Refining a minibinder against a Bacteroidota threonine transporter

The target is a threonine transporter from Bacteroidota, possibly just one domain of it, with this sequence: MNNYIIHPFNNKIETGLRILSVLNATYPKSYDLQSIVYLDYLTVHSGDFDFKMISLHPSVQNRKGELLIRREMILSSIDLFIEKGLIEKLYTDQGIEYIASDQSTTFLDTLSEEYLLNLQTRSIWVNEYLENLNSKTLKEIMMDFIKNGNSNLDII

The starting design is a minibinder of 64 residues: MSEEIKLYQKLLEAFIILYIYIQEQLEQAIESGSDGVESPKKLLEIIEEIQDYLIDEIMKYKRQ

A model of the two together, with the target as the first chain:
């Protein structure tokens, strides 16, 4: 039995749908790639940050390694969804950022399956989490979480 | 909304659910040490291609 199994079978479509849902819920905000990696981490591991939430993916010990692996899939998914007209790339003074296109709401609103609706619920939670970041940035919160490994009760 | 785009939307949802189900079965098979994981992996690739196609068709329709 292989004990190294990490959920390796996320595809670009599933990852893209998660990212699109968050970008749509936070519209009109745009984010750089590293921020999107952190936002997707919040989405899939929301139970590590709020005991009322049920995570989409199991917790892992090597959080830094997980973020590195997910970064490549996330970029590929963003590029795919840009080609589909669902995500847009922005060239800002701070670098490249990504935003939901004006087609994203119409596309997502036509999906009624329970899994996809539950994804939108987590995206709303992510938006509320961001709204309640007092003096800390998302980067600061995630760096502390990755370094400490187990406690998120001081957040919120 | 045309009947064709509604059908594509329903098919996309169905293939999203199917992918999740097969992926869960594959993960369970790997954890139990089963040898027969190549056919499910190939099936997941085909389903992803179908999802990709369906999104493309939905987006083409909305642009027109």
């Amino acid at each position: 039995m292989n004990n190294y199994i990490i959920h390796p079978f996320n595809n670009k479509i599933e990852t893209g749908l998660r990212i699109l849902s968050v970008l749509n819920a936070t519209y009109p905000k745009s984010y750089d790639l590293q921020s999107i990696v952190y936002l997707d981490y919040l989405t899939v591991h929301s139970g590590d940050f709020d005991f009322k939430m049920i995570s989409l993916h199991p917790s892992v010990q090597n959080r830094k390694g997980e973020l590195l692996i997910r970064r490549e899939m996330i970029l590929s998914s963003i590029d795919l969804f840009i080609e589909k007209g669902l995500i847009e790339k922005l060239y800002t003074d701070q670098g490249i950022e990504y935003i939901a296109s004006d087609q994203s709401t119409t596309f997502l609103d036509t999906l009624s399956e329970e899994y996809l609706l539950n994804l939108q619920t987590r995206s709303i939670w992510v938006n509320e989490y961001l709204e309640n970041l007092n003096s800390k940035t998302l980067k600061e919160i995630m760096m502390d979480f990755i370094k400490n490994g187990n406690s998120n009760l001081d957040i919120i | 909304m045309s009947e064709e785009i509604k059908l594509y939307q329903k098919l996309l949802e169905a293939f999203i659910i199917l992918y999740i189900y097969i992926q869960e079965q594959l993960e369970q098979a790997i954890e139990s040490g089963s040898d027969g994981v190549e056919s499910p992996k190939k099936l997941l690739e085909i389903i992803e291609e179908i999802q990709d196609y369906l999104i493309d068709e939905i987006m083409k329709y909305k642009r027109q």

The binder meets the target with two helices. Helix 1 lies against the target loop around H7, F9 and N11 and the stretch from T110 to L116. Helix 2 touches target N11 to I13, K84, L86, and Q103 to F107. All structures and binding effects described here come from a structure prediction model, so they are presumably reasonable guesses, but none is a measurement. Each candidate adds a few mutations to the best design so far, called the reference, and is compared with it. Mutated positions always belong to the binder.

Candidate 1 changes E to D at position 31, D to E at position 52 and I to G at position 58. It is a much poorer predicted binder than the starting design, and the model cannot place it reliably. In the reference, binder D52 forms a salt bridge with target K84, binder I58 rests on target F107, and binder E31 only grazes the target. Glycine removes a hydrophobic side chain and tends to weaken helices, which makes it a plausible cause, though the longer acid at 52 may contribute.

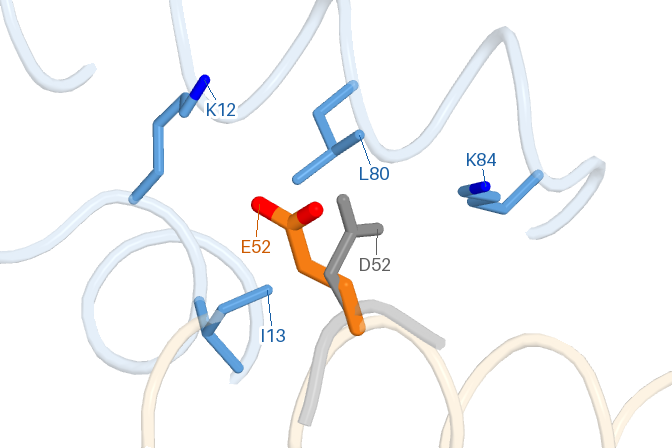
D to E at position 52 near target K12, I13, L80 and K84, with the old side chain in gray, the new one in orange and target residues in blue. Throughout, dashed lines are the polar contacts of just the one model drawn; the discussion ignores those that don't recur across predictions.

Candidate 2, with D to Q at position 56 and I to V at position 58, is predicted to bind much worse. No dependable pose emerges. Glutamine lacks the charge that pairs binder D56 with target K84, and valine has less reach toward target F107 than isoleucine. Either change could be responsible.

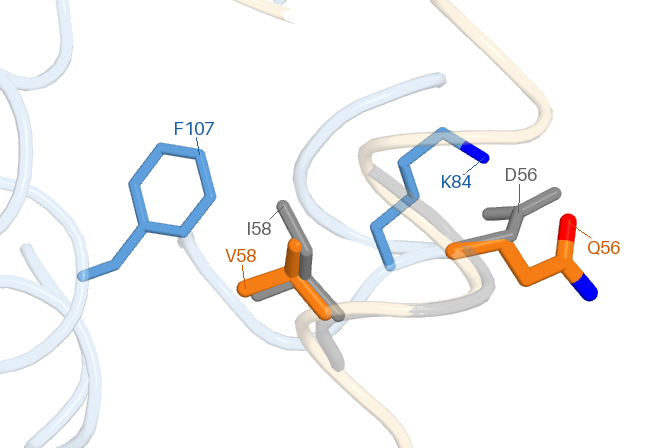
I to V at position 58 and D to Q at position 56, with target K84 and F107.

Candidate 3 makes three mutations in helix 1: L to F at position 12, E to Q at position 13 and I to V at position 17. It is a far better predicted binder and becomes the reference. Where leucine hardly reached the target, binder F12 settles against target I13, L17 and L111. Binder Q13 keeps the hydrogen bonds to the backbone of target S112 and E113 and adds contact with L116, while binder V17 still touches target E113. The likely gains are a better filled hydrophobic patch and the removal of a negative charge beside target E113, although their shares cannot be separated. The improvement comes despite binder I16 losing target L116 and binder I55 losing target F107.

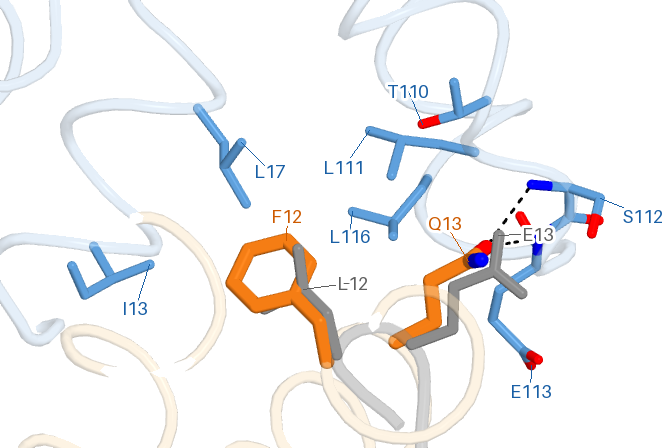
E to Q at position 13 and L to F at position 12, with target I13, L17, T110 to E113 and L116.

Candidate 4 carries L to Y at position 26 and I to L at position 55. By the model it is more likely to bind, and both mutations pass into the reference. Position 26 has no consistent target contact before or after. At 55, isoleucine touched target I13 and K84, and leucine also reaches F81, L86 and F107. The two side chains are the same size but branch differently, so leucine's shape probably suits this largely nonpolar hollow. Nearby, binder I16 gains target I13, while binder F12 loses target L111 and the backbone of binder D52 loses its hydrogen bond to target K84.

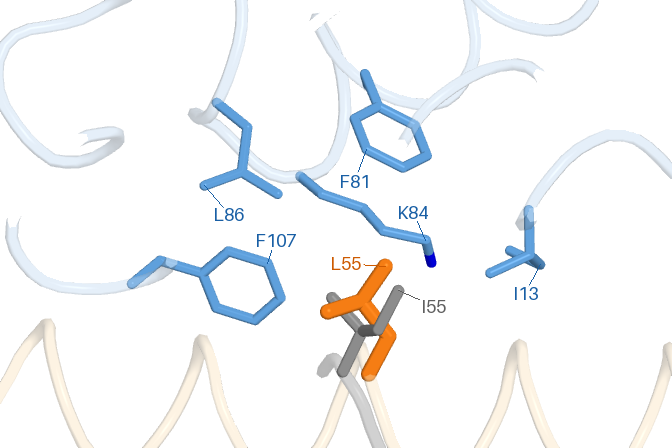
I to L at position 55 among target I13, F81, K84, L86 and F107.

Candidate 5 has I to F at position 20 and L to D at position 55, and is predicted to bind far worse. Binder D55 forms a salt bridge with target K84, but it gives up leucine's hydrophobic contacts and sits close to the like charge of target E83. The whole binder shifts. Binder F20 touches target L17, E113, Y115 and L116, where isoleucine touched E14 and Y115, and binder Q13 loses its bond to the target S112 backbone. A new salt bridge appears to be poor payment for emptying the hollow, though the larger ring at 20 may also push the binder aside.

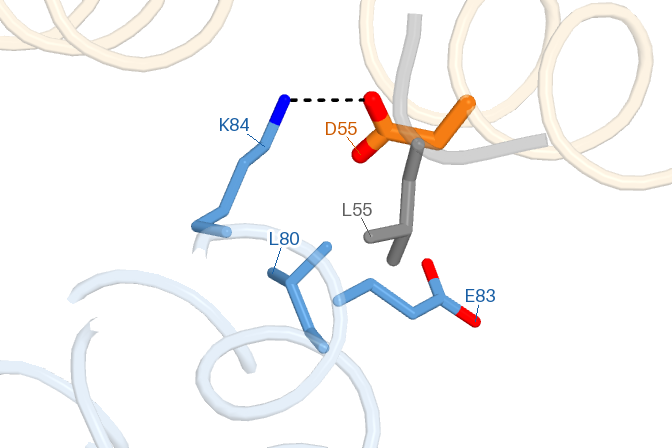
L to D at position 55 near target L80, E83 and K84, with the old binder laid onto the new pose.

Candidate 6 swaps Y to K at position 19 and Y to W at position 26. It is a poorer predicted binder. Binder K19 trades tyrosine's contact with target N11 for a salt bridge to E14, and binder W26 reaches target F9. Other contacts rearrange, and binder Q51 loses its hydrogen bond to target N11. Exposed salt bridges often add little because water competes for both charges, so the flat ring may be worth more here.

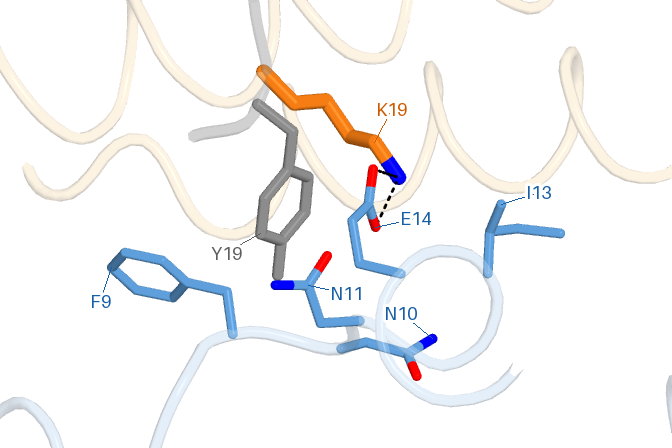
Y to K at position 19, with target F9, N10, N11, I13 and E14.

Candidate 7 combines V to E at position 17, E to L at position 48 and D to Q at position 56. The model finds it much less likely to bind and gives it no trustworthy pose. In the reference geometry, an acid at 17 would face the acidic target E113. Leucine at 48 cannot make glutamate's hydrogen bond to the target K12 backbone, and position 56 loses its charge pairing with target K84.

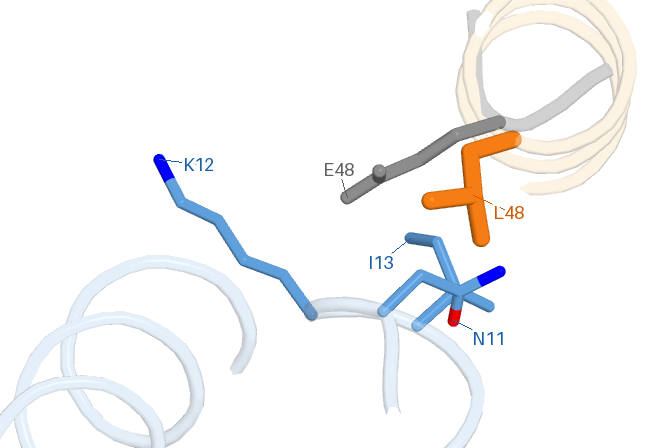
E to L at position 48 near target N11, K12 and I13, with the variant laid onto the earlier design's pose.

With F to Y at position 12, E to Q at position 27 and E to K at position 48, candidate 8 is a much poorer predicted binder. Its placement is uncertain, so only the old contacts offer clues. Tyrosine would bring a hydroxyl into the nonpolar patch at target I13 and L17, and lysine reverses the charge beside target N11 and K12. Binder E27 had a hydrogen bond to target H7, which glutamine could in principle keep.

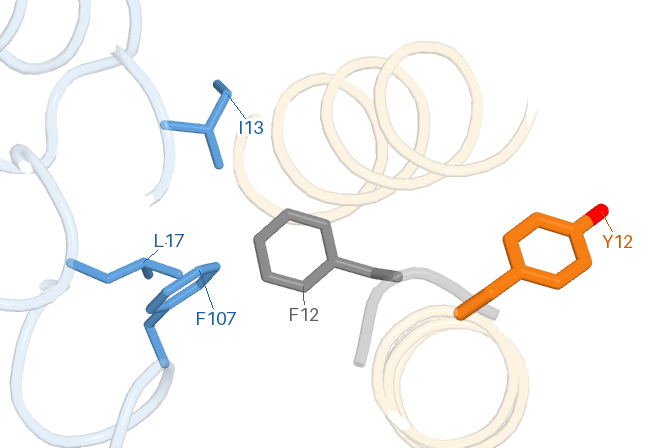
F to Y at position 12, with target I13, L17 and F107.

Candidate 9 introduces F to M at position 12, Y to G at position 19 and D to R at position 56. It is predicted to bind far worse, without a settled pose. Flexible methionine replaces the rigid ring against target I13 and L17, glycine removes the side chain lying on target N11, and arginine puts a positive charge by target K84. Any of these could disrupt the interface.

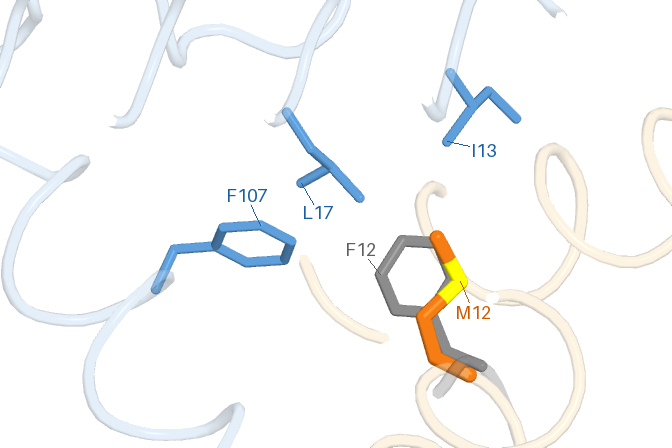
F to M at position 12, with target I13, L17 and F107.

Candidate 10 alters helix 2 with Q to W at position 51, I to W at position 58 and M to W at position 59. It is far less likely to bind, by the model, which finds no convincing arrangement. In the reference, binder Q51 hydrogen bonds to target N11 and touches I13, while binder I58 and M59 rest on target F107 and L86 respectively. These places are already occupied, and so much added bulk probably does not fit.

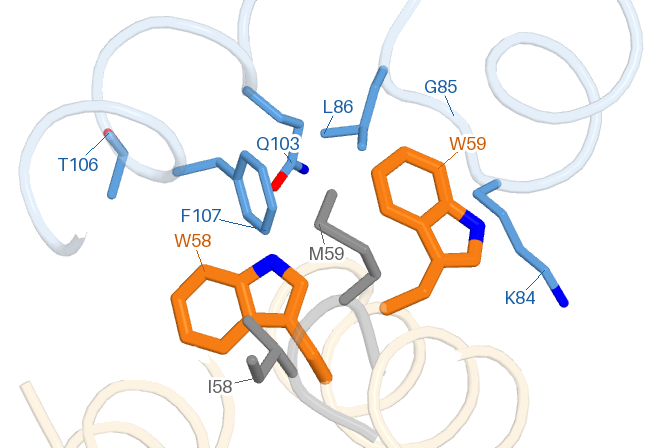
M to W at position 59 and I to W at position 58, with target K84 to L86, Q103, T106 and F107.

Candidate 11, carrying I to L at position 20 and L to K at position 55, is a far poorer predicted binder and cannot be positioned with confidence. Leucine modestly reshapes the side chain that touches target E14 and Y115. Lysine would put a charge among target I13, F81, L86 and F107, next to the positive K84. Together with candidate 5, this suggests that position 55 tolerates neither charge, although both candidates also alter position 20.

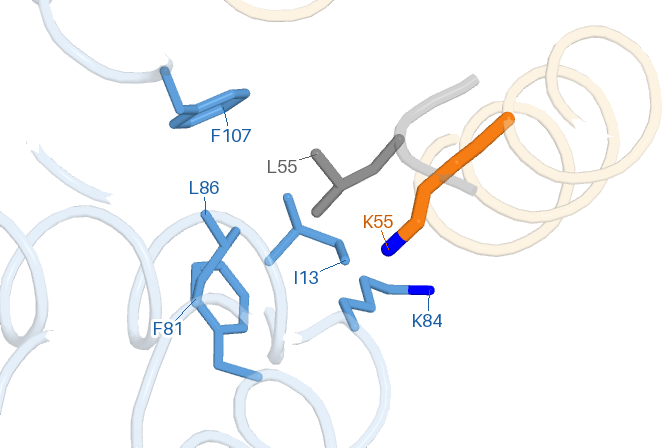
L to K at position 55 among target I13, F81, K84, L86 and F107, with the variant laid onto the earlier design's pose.

Candidate 12 changes E to R at position 27 and D to N at position 56. It is predicted to bind about as well as the reference, which stays in place. Binder R27 gives up the hydrogen bond to target H7 and only brushes target P58. Binder N56 replaces the salt bridge to target K84 with a hydrogen bond. Neither original interaction seems essential, so lost charge alone is unlikely to explain the earlier candidates with glutamine at 56.

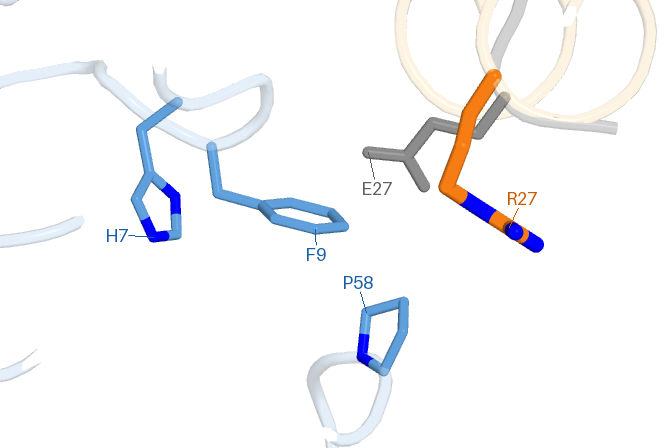
E to R at position 27, with target H7, F9 and P58.

Candidate 13 brings together F to Y at position 12, E to R at position 48 and M to K at position 59. It is predicted to bind much worse, and its pose is unresolved. As in candidate 8, a hydroxyl would meet target I13 and L17 and a positive charge would approach target K12. Lysine at 59 also replaces a nonpolar contact with target L86. Because tyrosine at 12 appears only alongside a charge reversal at 48, its own effect remains unknown.

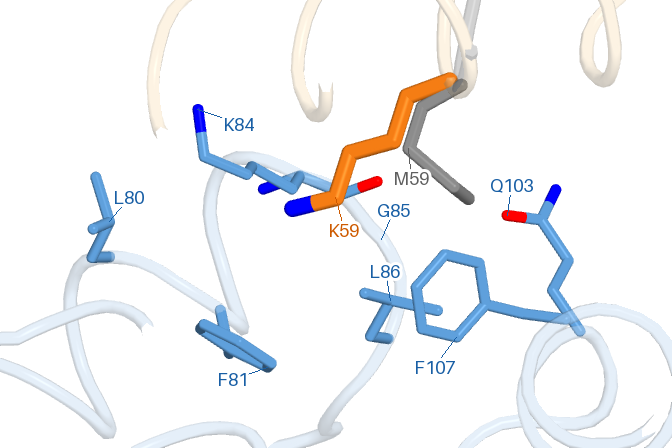
M to K at position 59 near target F81, K84, L86, Q103 and F107, with the variant laid onto the earlier design's pose.

Candidate 14 has Q to E at position 13, V to D at position 17 and E to V at position 27. The model makes it less likely to bind. Binder E13 keeps the backbone hydrogen bonds and even adds a bond to target S112, but both it and binder D17 now lie against the negative target E113. Binder V27 exchanges the bond to target H7 for contact with P8. Repulsion probably outweighs the extra hydrogen bond, which agrees with the reading of candidate 3.

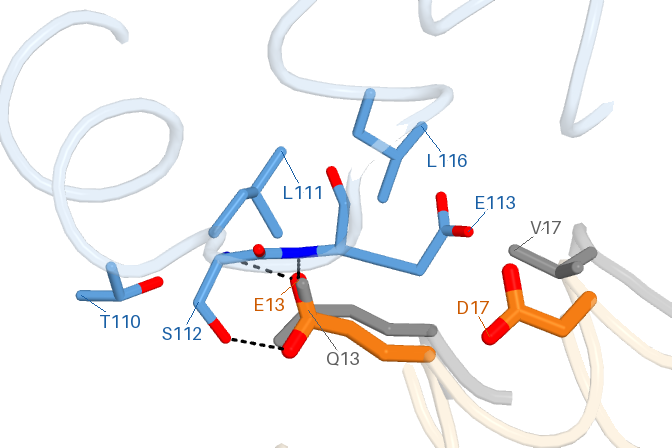
Q to E at position 13 and V to D at position 17, with target T110 to E113 and L116.

In candidate 15 the mutations are Y to Q at position 19, Q to N at position 23 and Q to E at position 25. The result is a poorer predicted binder. Binder Q23 lay against target H7 and F9, with hydrogen bonds to H7 and the backbone of P8 and F9, and the shorter asparagine scarcely reaches this loop. Binder Q19 bonds to target E14 but leaves N11, while position 25 stays clear of the target. A looser hold on the loop is the likely cost.

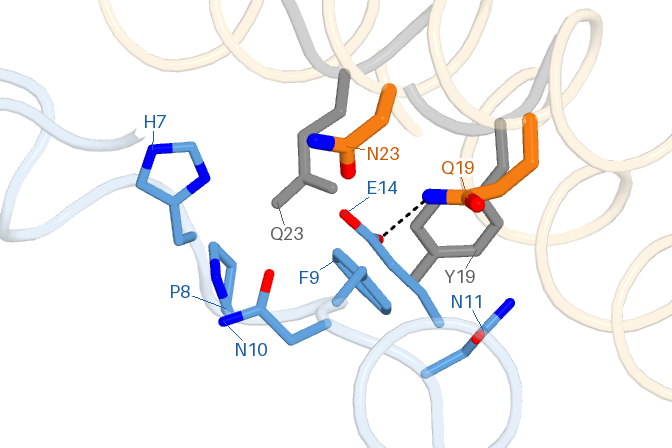
Q to N at position 23 and Y to Q at position 19, with target H7 to N11 and E14.

Candidate 16 pairs E to Q at position 48 with Q to L at position 51, and is predicted to bind far worse. Binder E48 was hydrogen bonded to the target K12 backbone and binder Q51 to target N11. Their replacements make only glancing contact, and binder I16 also loses target I13 and L17. This polar edge of the site seems to need matching polar partners, since glutamine is a weaker acceptor than glutamate and leucine's side chain cannot hydrogen bond.

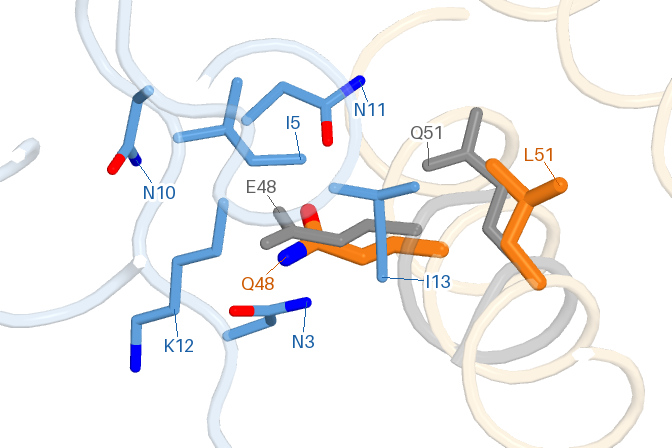
E to Q at position 48 and Q to L at position 51, with target N3, I5 and N10 to I13.

Candidate 17 contains P to I at position 40, D to S at position 56 and K to L at position 62. It is a better predicted binder and takes over as the reference. Binder L62 lies on both target T106 and F107, where lysine touched only F107, and binder S56 holds target K84 through a hydrogen bond. Position 40 has no lasting target contact, but removing proline may steady helix 2. Added nonpolar contact at 62 is a reasonable explanation, though it is not tested alone. Binder I16 loses target I13 and binder E48 loses its bond to the target K12 backbone, so that bond is evidently dispensable here.

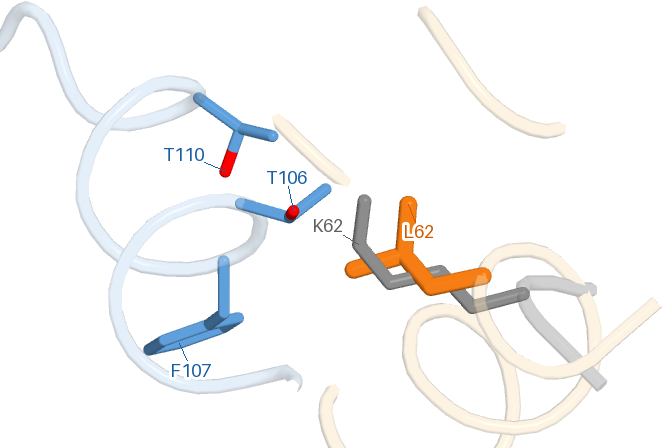
K to L at position 62, with target T106, F107 and T110.

Candidate 18, with Y to L at position 19 and I to M at position 20, is less likely to bind, by the model. Tyrosine covered target N10 and N11, whereas leucine only skims N11 and E14. Binder M20 keeps target Y115 but exchanges E14 for F9. New contacts from binder F12 to target F107 and from binder R63 to the target E83 backbone do not compensate. As in candidates 6 and 15, losing the ring at 19 may weaken contact with the loop.

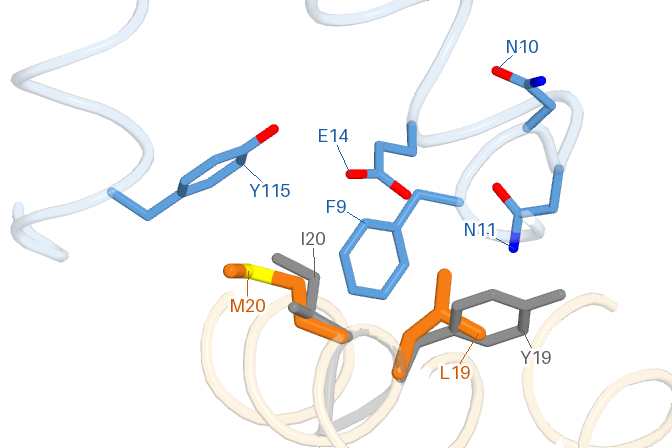
I to M at position 20 and Y to L at position 19, with target F9, N10, N11, E14 and Y115.

Candidate 19 applies Q to R at position 13, I to M at position 20 and E to P at position 27. It is a much poorer predicted binder. Binder R13 gains a salt bridge with target E113 and a bond to the T110 backbone, but loses glutamine's bonds to the backbone of S112 and E113. Binder M20 touches only target Y115, and binder V17 loses target E113. Position 27 was already marginal to the interface, yet proline there may distort helix 1, so arginine cannot take all the blame.

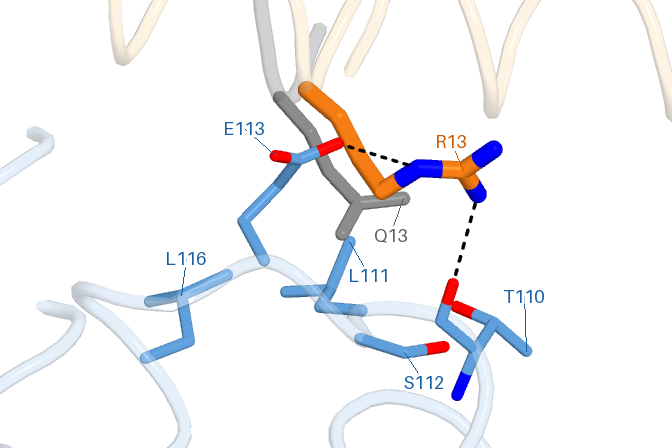
Q to R at position 13, with target T110 to E113 and L116.

The best design overall is candidate 17, which carries the mutations of candidates 3 and 4 along with its own. It has a confidently modelled interface and is predicted to bind far better than the starting design. Its sequence is: MSEEIKLYQKLFQAFIVLYIYIQEQYEQAIESGSDGVESIKKLLEIIEEIQDYLLSEIMKYLRQ

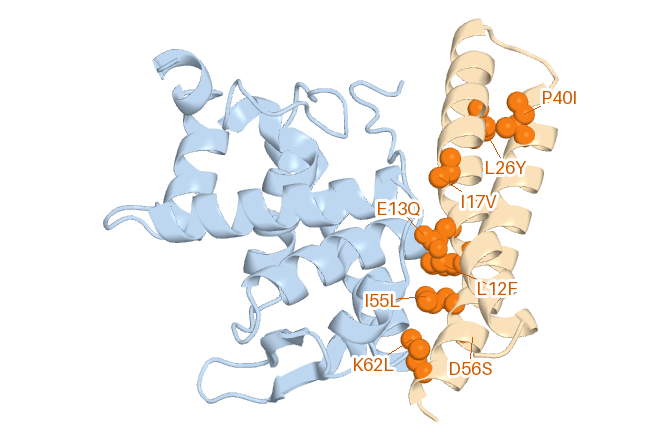
The whole final complex, with the target in pale blue, the binder in pale orange and the side chains that differ from the start as orange spheres.

Since mutations always come in groups, the lessons for individual positions are inferences. Against this target, the predictions favor a hydrophobic center with well fitted side chains: phenylalanine at binder position 12 against target I13 and L17, leucine at 55 against target F81, K84 and F107, and I58, M59 and L62 of the binder around target L86, T106 and F107. On helix 1, they favor neutral glutamine at 13 for the backbone of target S112 and E113, small nonpolar valine at 17, isoleucine at 20 against target Y115, and tyrosine at 19 and glutamine at 23 along the target loop from F9 to N11.

At the polar edges, the predictions favor keeping binder E48 and Q51 beside target N11, with binder D52 and a short polar residue at 56 facing target K84. They weigh against charges at 55, acids near target E113, crowding helix 2 with tryptophans, placing glycine or proline within the helices, and trading a snug contact for a new salt bridge.